# Substitutions in a minibinder against a Cro/C1-type helix-turn-helix protein

The starting design is a helical minibinder of 91 residues. Its target is a Cro/C1-type HTH domain-containing protein from Desulfonema limicola, possibly a single domain of it. All structures and binding effects here come from prediction, not from laboratory tests.

Target sequence: MVKFNLKKLISEQEFKEKRRISVREISEITGISKTTLSLIANSKGDYKTNSENIEKLCQYFNCTPNDLMTIVPDPPDGGEQREGEKVK

Starting binder: PDIDDLFDMDDEKKQIELLDEYLEAIKQMGKGQSPSGSIDDEDAVELFELLAYYAKRNGKSSKAKKTMEAALKKLPPSAQAAAQRAIDQLQ

A model of the two together, with the target as the first chain:
């Protein structure tokens, strides 16, 4: 799975600029929806996005995909799945 | 609470709680209304999209679909097509 470091990058930018930076501001600048940005920011590796959004975020933060993305292990089978859907 | 606070929240449970409050307000008041005031069409559609994502992920698609369909009818016509597409993700 891929985890996004969006919260970290926002916090670093806020510290650098000494102001709060909202999802709405990022959305207006990048053209990425507030819903998509919120999901990216709160993802624990289970949210999928496209390469266009990766490019836009890297351009906004002046960073690389390596700064934005971390590969994390997939969860084990049966760990996070609903029991009812697992039974066939 | 402000709609921007909803999108800035870092806690899924708190986001879902506020999303449910906005959805109920739309059902009761109509026309993109909320507990803290009116919201624009784009914000209403984004609320639907976010709620649909969380409902599907948490296995609550049937319940969410019923509630969202009721709220959809209260949205301006300009927002209904996009909001319907969010509901369709639950099917």
């Amino acid at each position: 799975m891929v985890k996004f470091n969006l919260k970290k990058l926002i916090s670093e930018q806020e510290f650098k600029e000494k102001r709060r930076i909202s999802v709405r501001e990022i959305s207006e600048i990048t053209g990425i929806s507030k819903t998509t940005l919120s999901l990216i920011a709160n993802s624990k590796g289970d949210y999928k996005t496209n390469s266009e959004n990766i490019e836009k975020l890297c351009q906004y933060f002046n960073c690389t995909p390596n700064d934005l993305m971390t590969i994390v292990p997939d969860p084990p089978d049966g760990g996070e799945q609903r029991e009812g859907e697992k039974v066939k | 609470p402000d709609i921007d606070d909803l999108f800035d929240m870092d806690d899924e449970k708190k986001q879902i709680e506020l999303l449910d409050e906005y959805l109920e307000a739309i059902k009761q008041m109509g026309k993109g209304q909320s507990p803290s005031g009116s919201i624009d069409d784009e914000d209403a559609v984004e609320l639907f999209e976010l709620l649909a994502y969380y409902a599907k992920r948490n296995g609550k698609s049937s319940k969410a679909k019923k509630t969202m369909e009721a709220a959809l009818k209260k949205l301006p016509p300009s927002a209904q097509a996009a909001a319907q597409r969010a509901i369709d993700q639950l099917q």

On binder helix 1, D4 forms a salt bridge with target R24, F7 rests against target V23, K34 and T35, and D8 hydrogen-bonds to the target V23 backbone. The backbone of binder M9 and Q15 on helix 2 both hydrogen-bond to target N42.

Along binder helix 3, D43 pairs with target R24 and K34, and E46 also engages that lysine. Binder L50, Y53 and Y54 cover target L39, while binder R57 forms a salt bridge with target D46. All substitutions below are in the binder.

## 1. D10P and E46D

The D10P/E46D mutant is predicted to associate far less readily than the running best, here the starting design. Binder loop residue D10 originally grazes target K7 and N42, while E46 lies against target S33 and K34, pairing with the lysine's charge. The mutant has no reliable placement, so loop stiffening and acid shortening cannot be told apart.

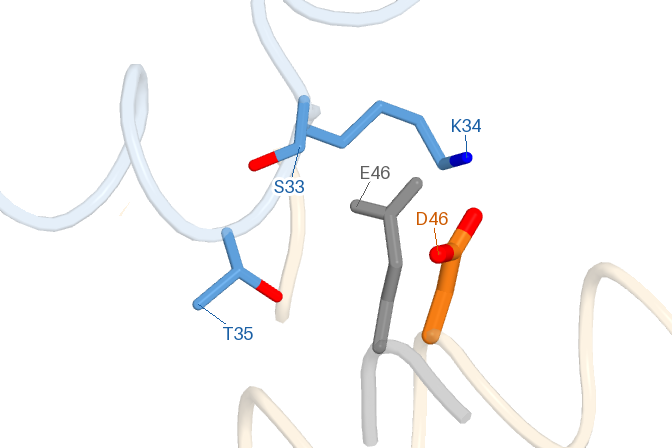
E46D near target S33, K34 and T35, overlaid on the earlier pose, with the old side chain gray, the new one orange and target residues blue. Dashes in these pictures mark polar contacts in a single prediction; the text follows the consensus of the predictions, so the two can differ.

## 2. D4E and Y54W

For D4E with Y54W, computed affinity is far lower than for the running best. Both side chains grow: the acid paired with target R24 lengthens, and the ring on target L39 widens. Either might overfill its site, but no dependable pose emerges to show which.

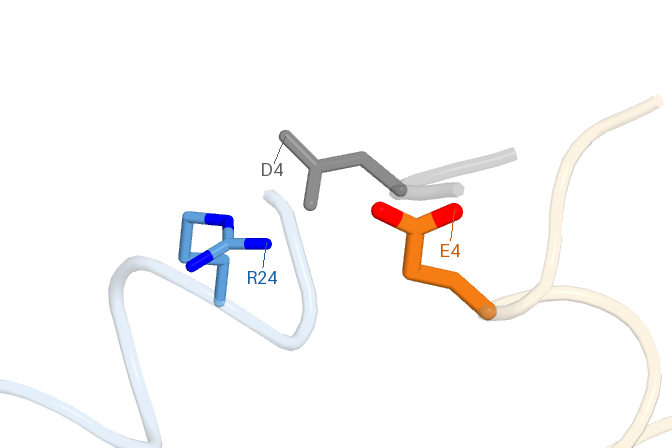
D4E and target R24, with the mutant overlaid on the earlier pose.

## 3. D10P and E42D

The interface of the D10P/E42D mutant is modelled to bind much worse, and its placement is uncertain. Binder E42, on helix 3, has no consistent target contact to lose. Suspicion falls on the loop proline, now shared by two poor mutants, though it is not isolated here.

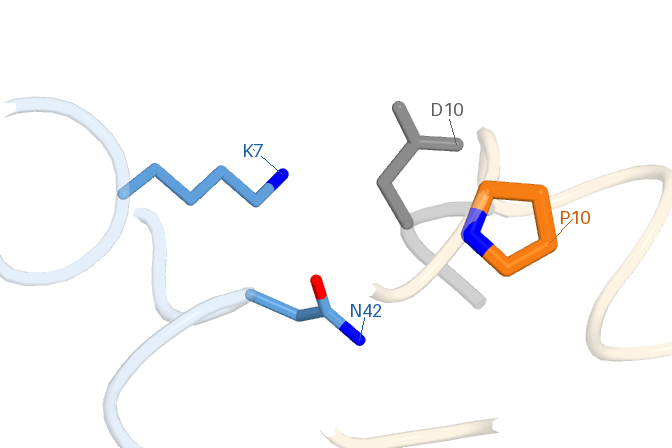
D10P beside target K7 and N42, superimposed on the earlier pose.

## 4. D10F and N58V

With D10F and N58V installed, the design is expected to be a far inferior binder. An aromatic ring replaces the acid near target K7, and valine replaces a helix 3 residue with no regular target contact. Losing negative charge beside a lysine could matter, but no settled pose confirms it.

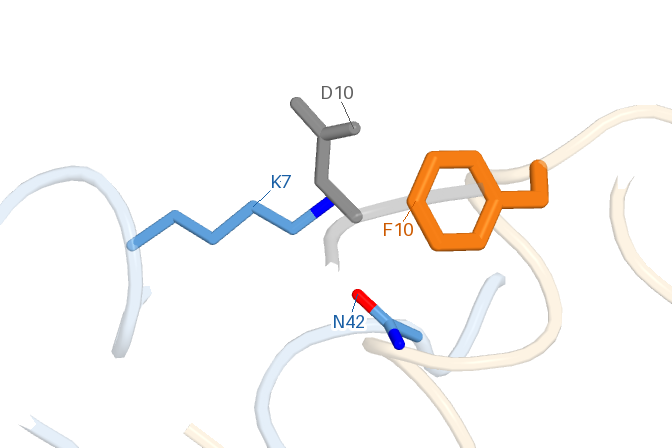
D10F beside target K7 and N42, superimposed on the earlier pose.

## 5. E46D and S61R

The E46D/S61R mutant is predicted to associate more readily than the running best, and both substitutions are carried forward. Binder D46 retains the salt bridge to target K34 and the backbone hydrogen bond to T35, but gives up contact with S33 and the bond to the K34 backbone. Binder E49 now leans on target T35. Position 61, on helix 4, stays clear of the target. The shorter acid may let helix 3 seat better, although neither substitution can take sole credit.

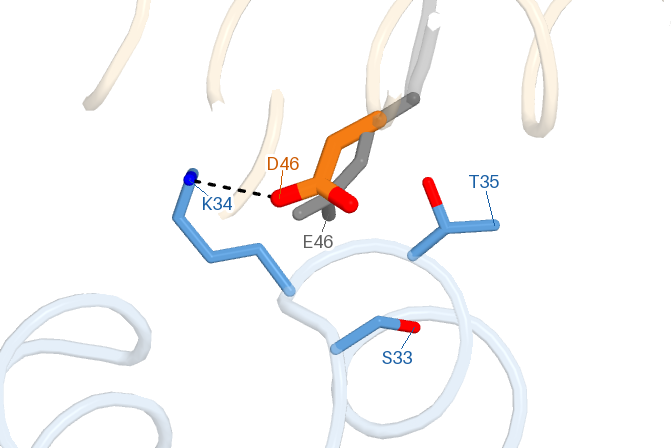
E46D with target S33, K34 and T35.

## 6. L50I and Y54V

Predicted affinity for L50I with Y54V is much lower than for the running best, with no trustworthy pose. Binder L50 had covered target T35 and L39, with Y54 also on L39. Both replacements are β-branched, which suits helices less well, and valine has far less reach than tyrosine. Either effect could loosen this hydrophobic patch.

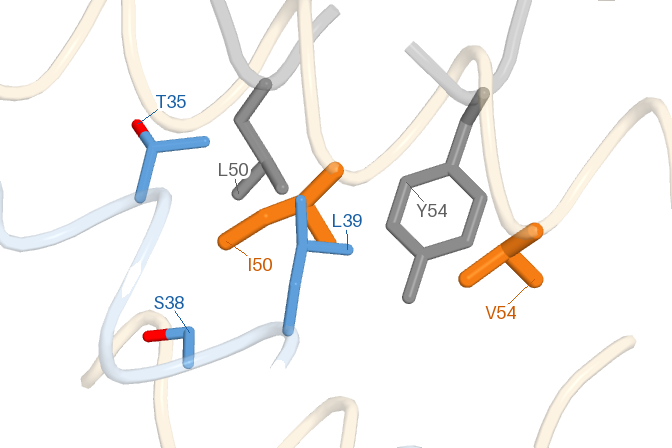
L50I and Y54V with target T35, S38 and L39.

## 7. L50Y

The L50Y interface is computed to bind far worse, and the mutant finds no definite position. This substitution stands alone, so position 50 itself is sensitive. Together with the isoleucine mutant, it suggests that the space over target T35 and L39 suits leucine's particular shape.

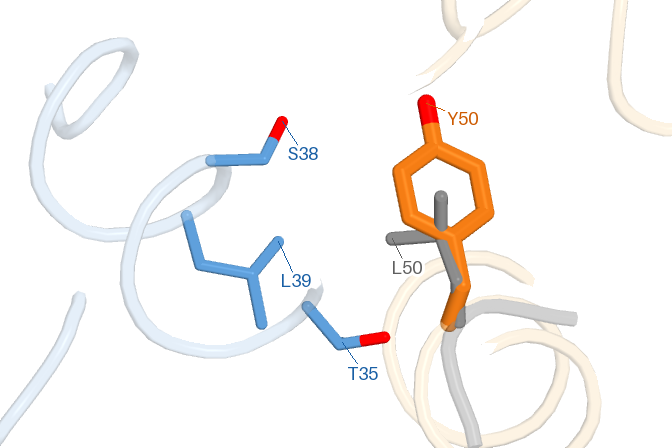
L50Y with target T35, S38 and L39.

## 8. D40P

With D40P installed, the design is predicted to be a superior binder, and it becomes the running best. Binder D40, in the loop before helix 3, only brushes target R24, and the proline has no lasting contact. The contacts do not explain the gain, but proline may steady the approach to the helix carrying binder D43 and D46.

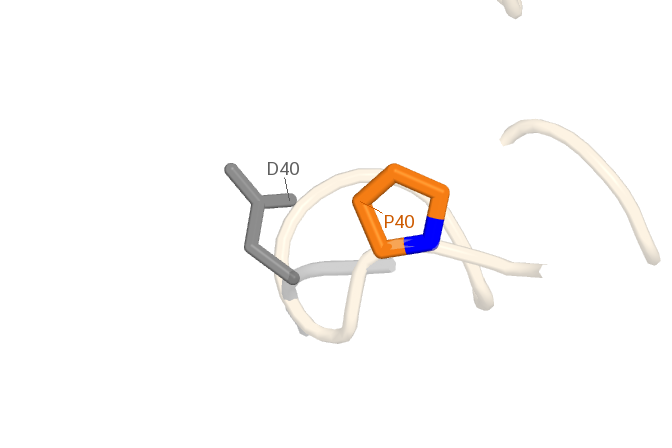
D40P, with the old binder overlaid on the new pose and no target residue near enough to draw.

## 9. Q33L

The Q33L mutant is expected to associate far less readily than the running best, and it cannot be placed reliably. Binder Q33 sits in a loop without regular target contact, so the interface offers no explanation. A hydrophobic side chain might favor a different loop shape.

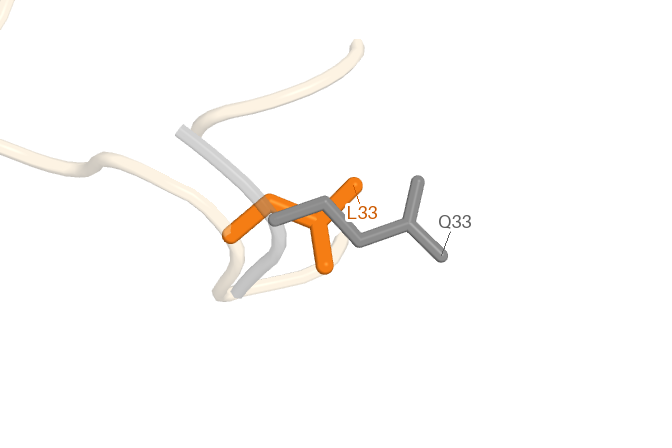
Q33L, with no target residue close enough to show.

## 10. T67I

Modelled affinity for T67I is far below that of the running best, with no credible pose. Binder T67 on helix 4 makes no consistent contact with the target. Exchanging its hydroxyl for more hydrocarbon may disturb the binder's own packing, something the target contacts cannot reveal.

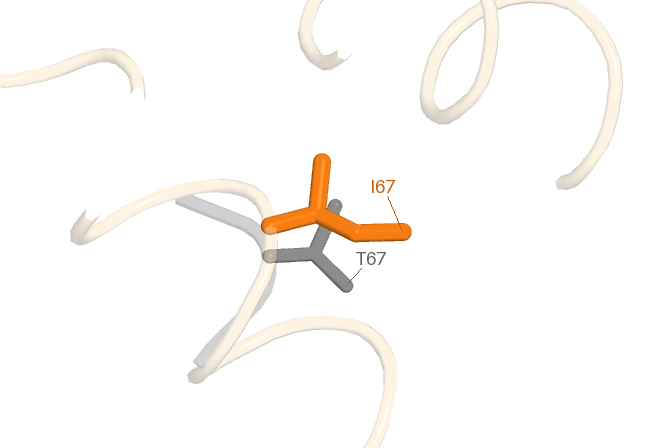
T67I, with no target residue within drawing range.

## 11. E49P

For E49P, the interface is predicted to bind much worse. Binder E49 rests on target T35, whereas proline scarcely reaches it. The pose moves, and binder Y54 leaves target L39. Proline lacks the amide hydrogen needed within a helix, so it probably distorts helix 3 and displaces contacts farther along.

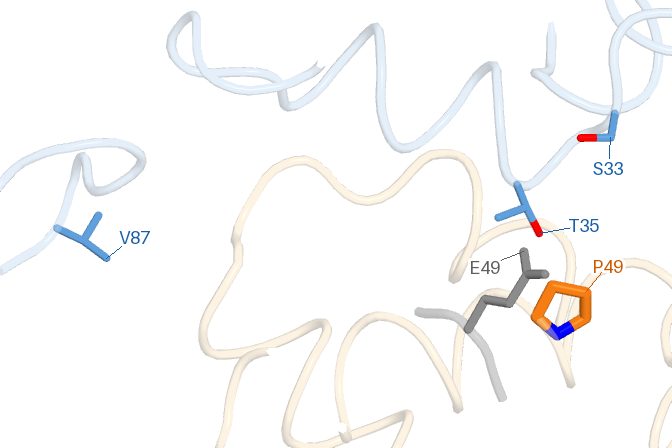
E49P with target S33, T35 and V87.

## 12. Q15H and D46S

With Q15H and D46S installed, the design is computed to be a much poorer binder, with no dependable placement. Binder Q15 had hydrogen-bonded to target S38 and N42, an arrangement a rigid histidine ring may not reproduce. Serine also removes the charge facing target K34. Either loss could be responsible.

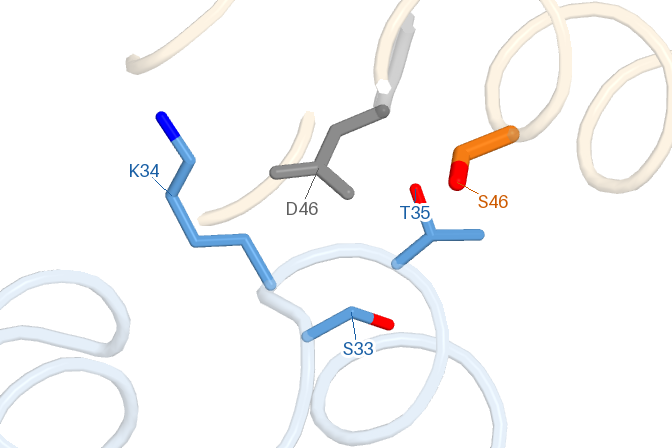
D46S with target S33, K34 and T35.

## 13. D46E and T67I

The D46E/T67I mutant is predicted to associate far less readily than the running best, and its pose is unresolved. Glutamate restores the original partner for target K34. Since T67I alone already causes a large drop, this says little about the preferred acid length.

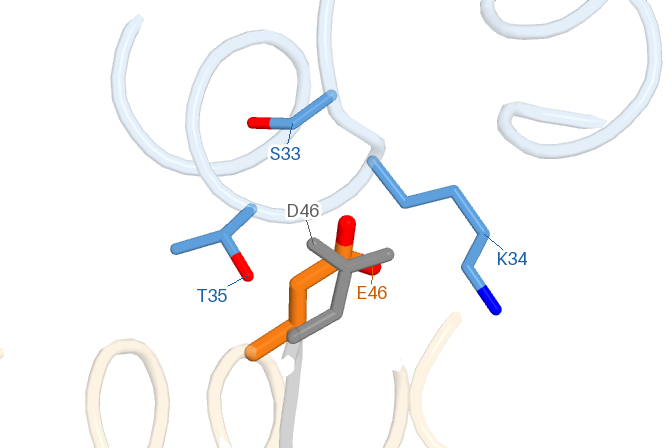
D46E with target S33, K34 and T35.

## 14. D10P

Computed affinity for D10P alone is far lower than for the running best. By now, binder D10 lies against target K7 and hydrogen-bonds to it through its backbone, while the proline mutant has no reliable pose. D10P could therefore account for the drops in mutants 1 and 3. Since the phenylalanine mutant also fares poorly, a small acid may suit this loop beside the target lysine.

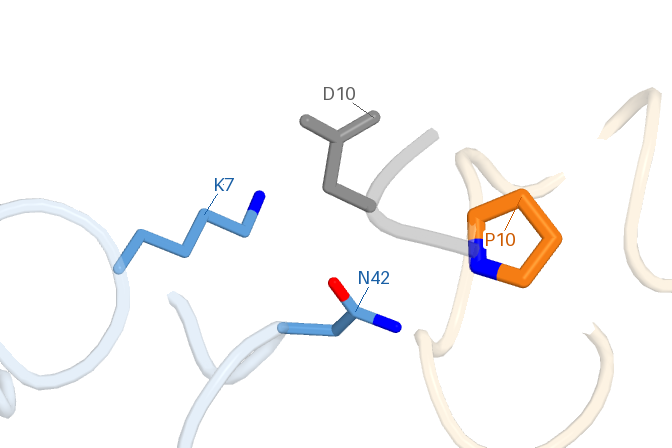
D10P near target K7 and N42, overlaid on the earlier pose.

## 15. D2S and G37P

The D2S/G37P interface is modelled to bind better, and both substitutions join the running best. These binder loop positions lack persistent target contacts before and after, so the gain is unexplained at the interface. Proline in place of flexible glycine may further stiffen the loop containing P40, but D2S could equally contribute.

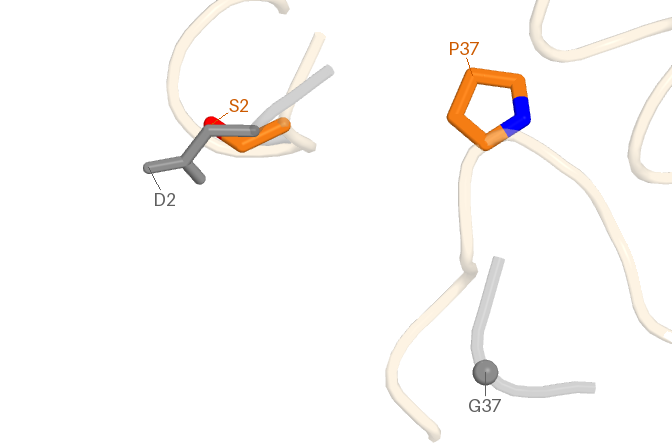
D2S and G37P, with no target residue near enough to draw.

## 16. D4E and D8Y

With D4E and D8Y installed, the design is expected to be a far weaker binder, and no firm pose appears. Binder D4 had paired with target R24, while D8 touched target S22 and bonded to the V23 backbone. Tyrosine is unlikely to replace a compact carboxylate there. D4E also features in mutant 2, however, so either may be at fault.

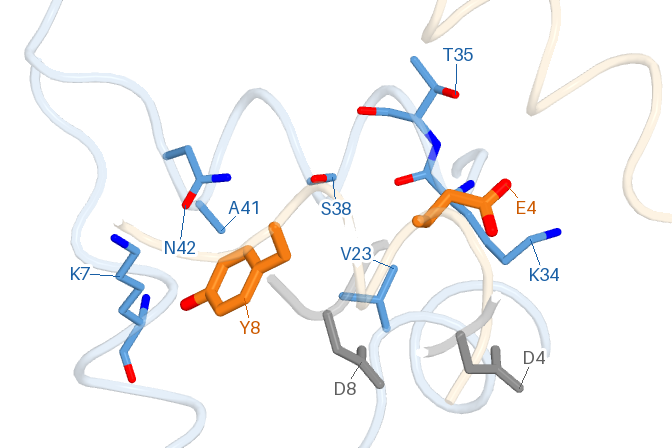
D8Y and D4E overlaid on the earlier pose, with target residues including K7, V23, K34 and N42.

## 17. D46S and Y53M

The D46S/Y53M mutant is predicted to associate much less readily than the running best. Binder S46 still touches target K34 and keeps its backbone bond to T35, but the salt bridge disappears. Binder M53 retains target L39 while losing Y47. Binder D10 also loses its bond to target K7, and Y54 leaves L39. A new salt bridge from binder E42 to target R24 apparently cannot compensate.

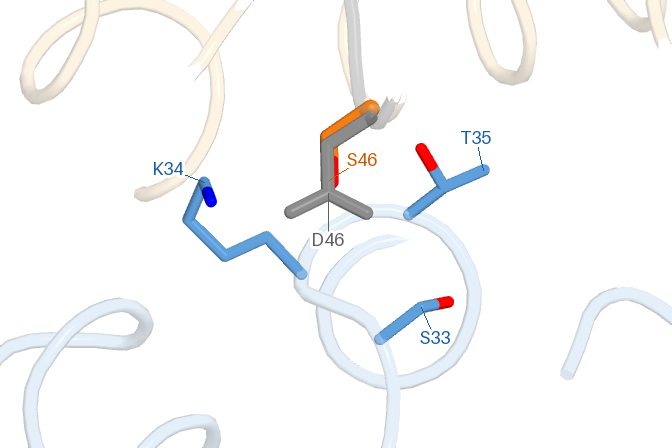
D46S beside target S33, K34 and T35.

## 18. K63E

Predicted affinity for K63E is similar to that of the running best, which stays unchanged. Neither side chain at this helix 4 position engages the target consistently, which probably explains why a charge reversal is tolerated.

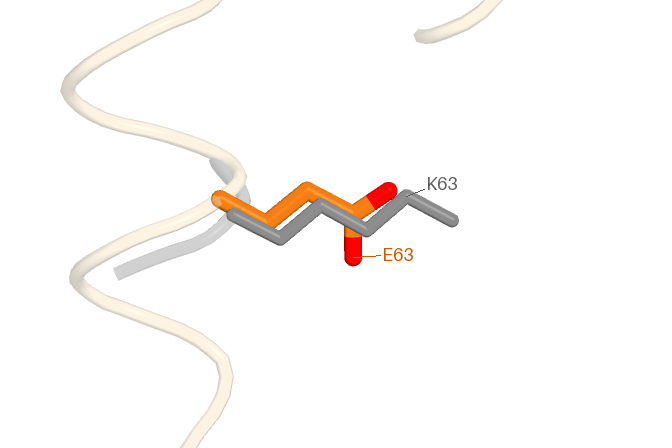
K63E, with no target residue close enough to show.

## 19. D4N and Y53D

For D4N with Y53D, the interface is computed to bind worse. Binder N4 holds target R24 by a hydrogen bond in place of the salt bridge. Binder D53 touches target L39 but not Y47, and Y54 loses L39. The same packing losses accompany Y53M, suggesting that the tyrosine ring supports this patch, though both mutants carry a second substitution.

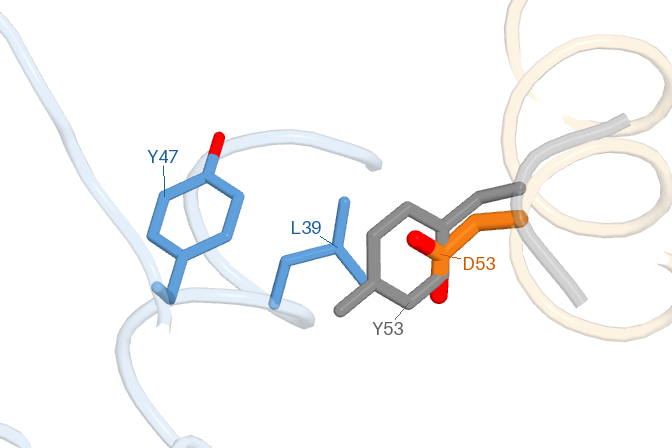
Y53D with target L39 and Y47.

## What the target asks of a binder

The best design overall is mutant 15, carrying D2S, G37P, D40P, E46D and S61R. It is predicted to bind far better than the start, with a confidently modelled interface.

Final binder: PSIDDLFDMDDEKKQIELLDEYLEAIKQMGKGQSPSPSIPDEDAVDLFELLAYYAKRNGKRSKAKKTMEAALKKLPPSAQAAAQRAIDQLQ

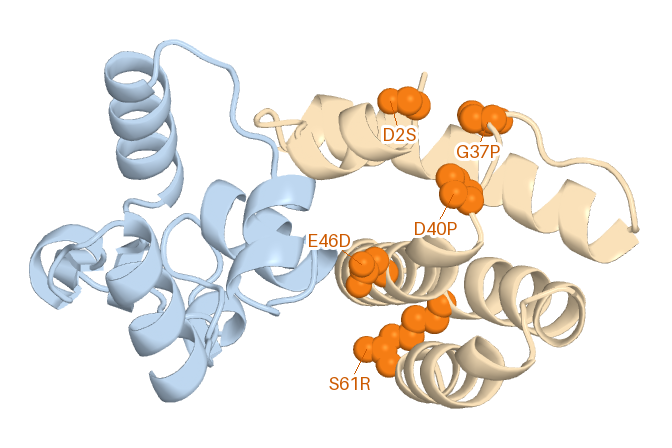
The final complex, with the target pale blue, the binder pale orange and side chains differing from the start as orange spheres.

The predictions favor acids facing the target's basic residues: binder D4 at R24, D43 at R24 and K34, D46 at K34, and D10 beside K7. Binder D8 and Q15 supply hydrogen bonds to the target V23 backbone and to S38 and N42, respectively. Most of these preferences rest on paired substitutions or on contacts alone.

They also favor a hydrophobic cover over target T35, L39 and Y47, with leucine at binder position 50, tyrosines at 53 and 54, and E49 resting on T35. Binder F7 on target V23, K34 and T35, the M9 backbone bond to target N42, and R57 opposite target D46 persist but are never varied.

Proline is favored at binder loop position 40 and is compatible with a gain at 37, but is best avoided at 10 and at 49 within helix 3. The predictions also disfavor tyrosine at 50, and the hydrophobic substitutions Q33L and T67I, even though those two positions lie outside the interface.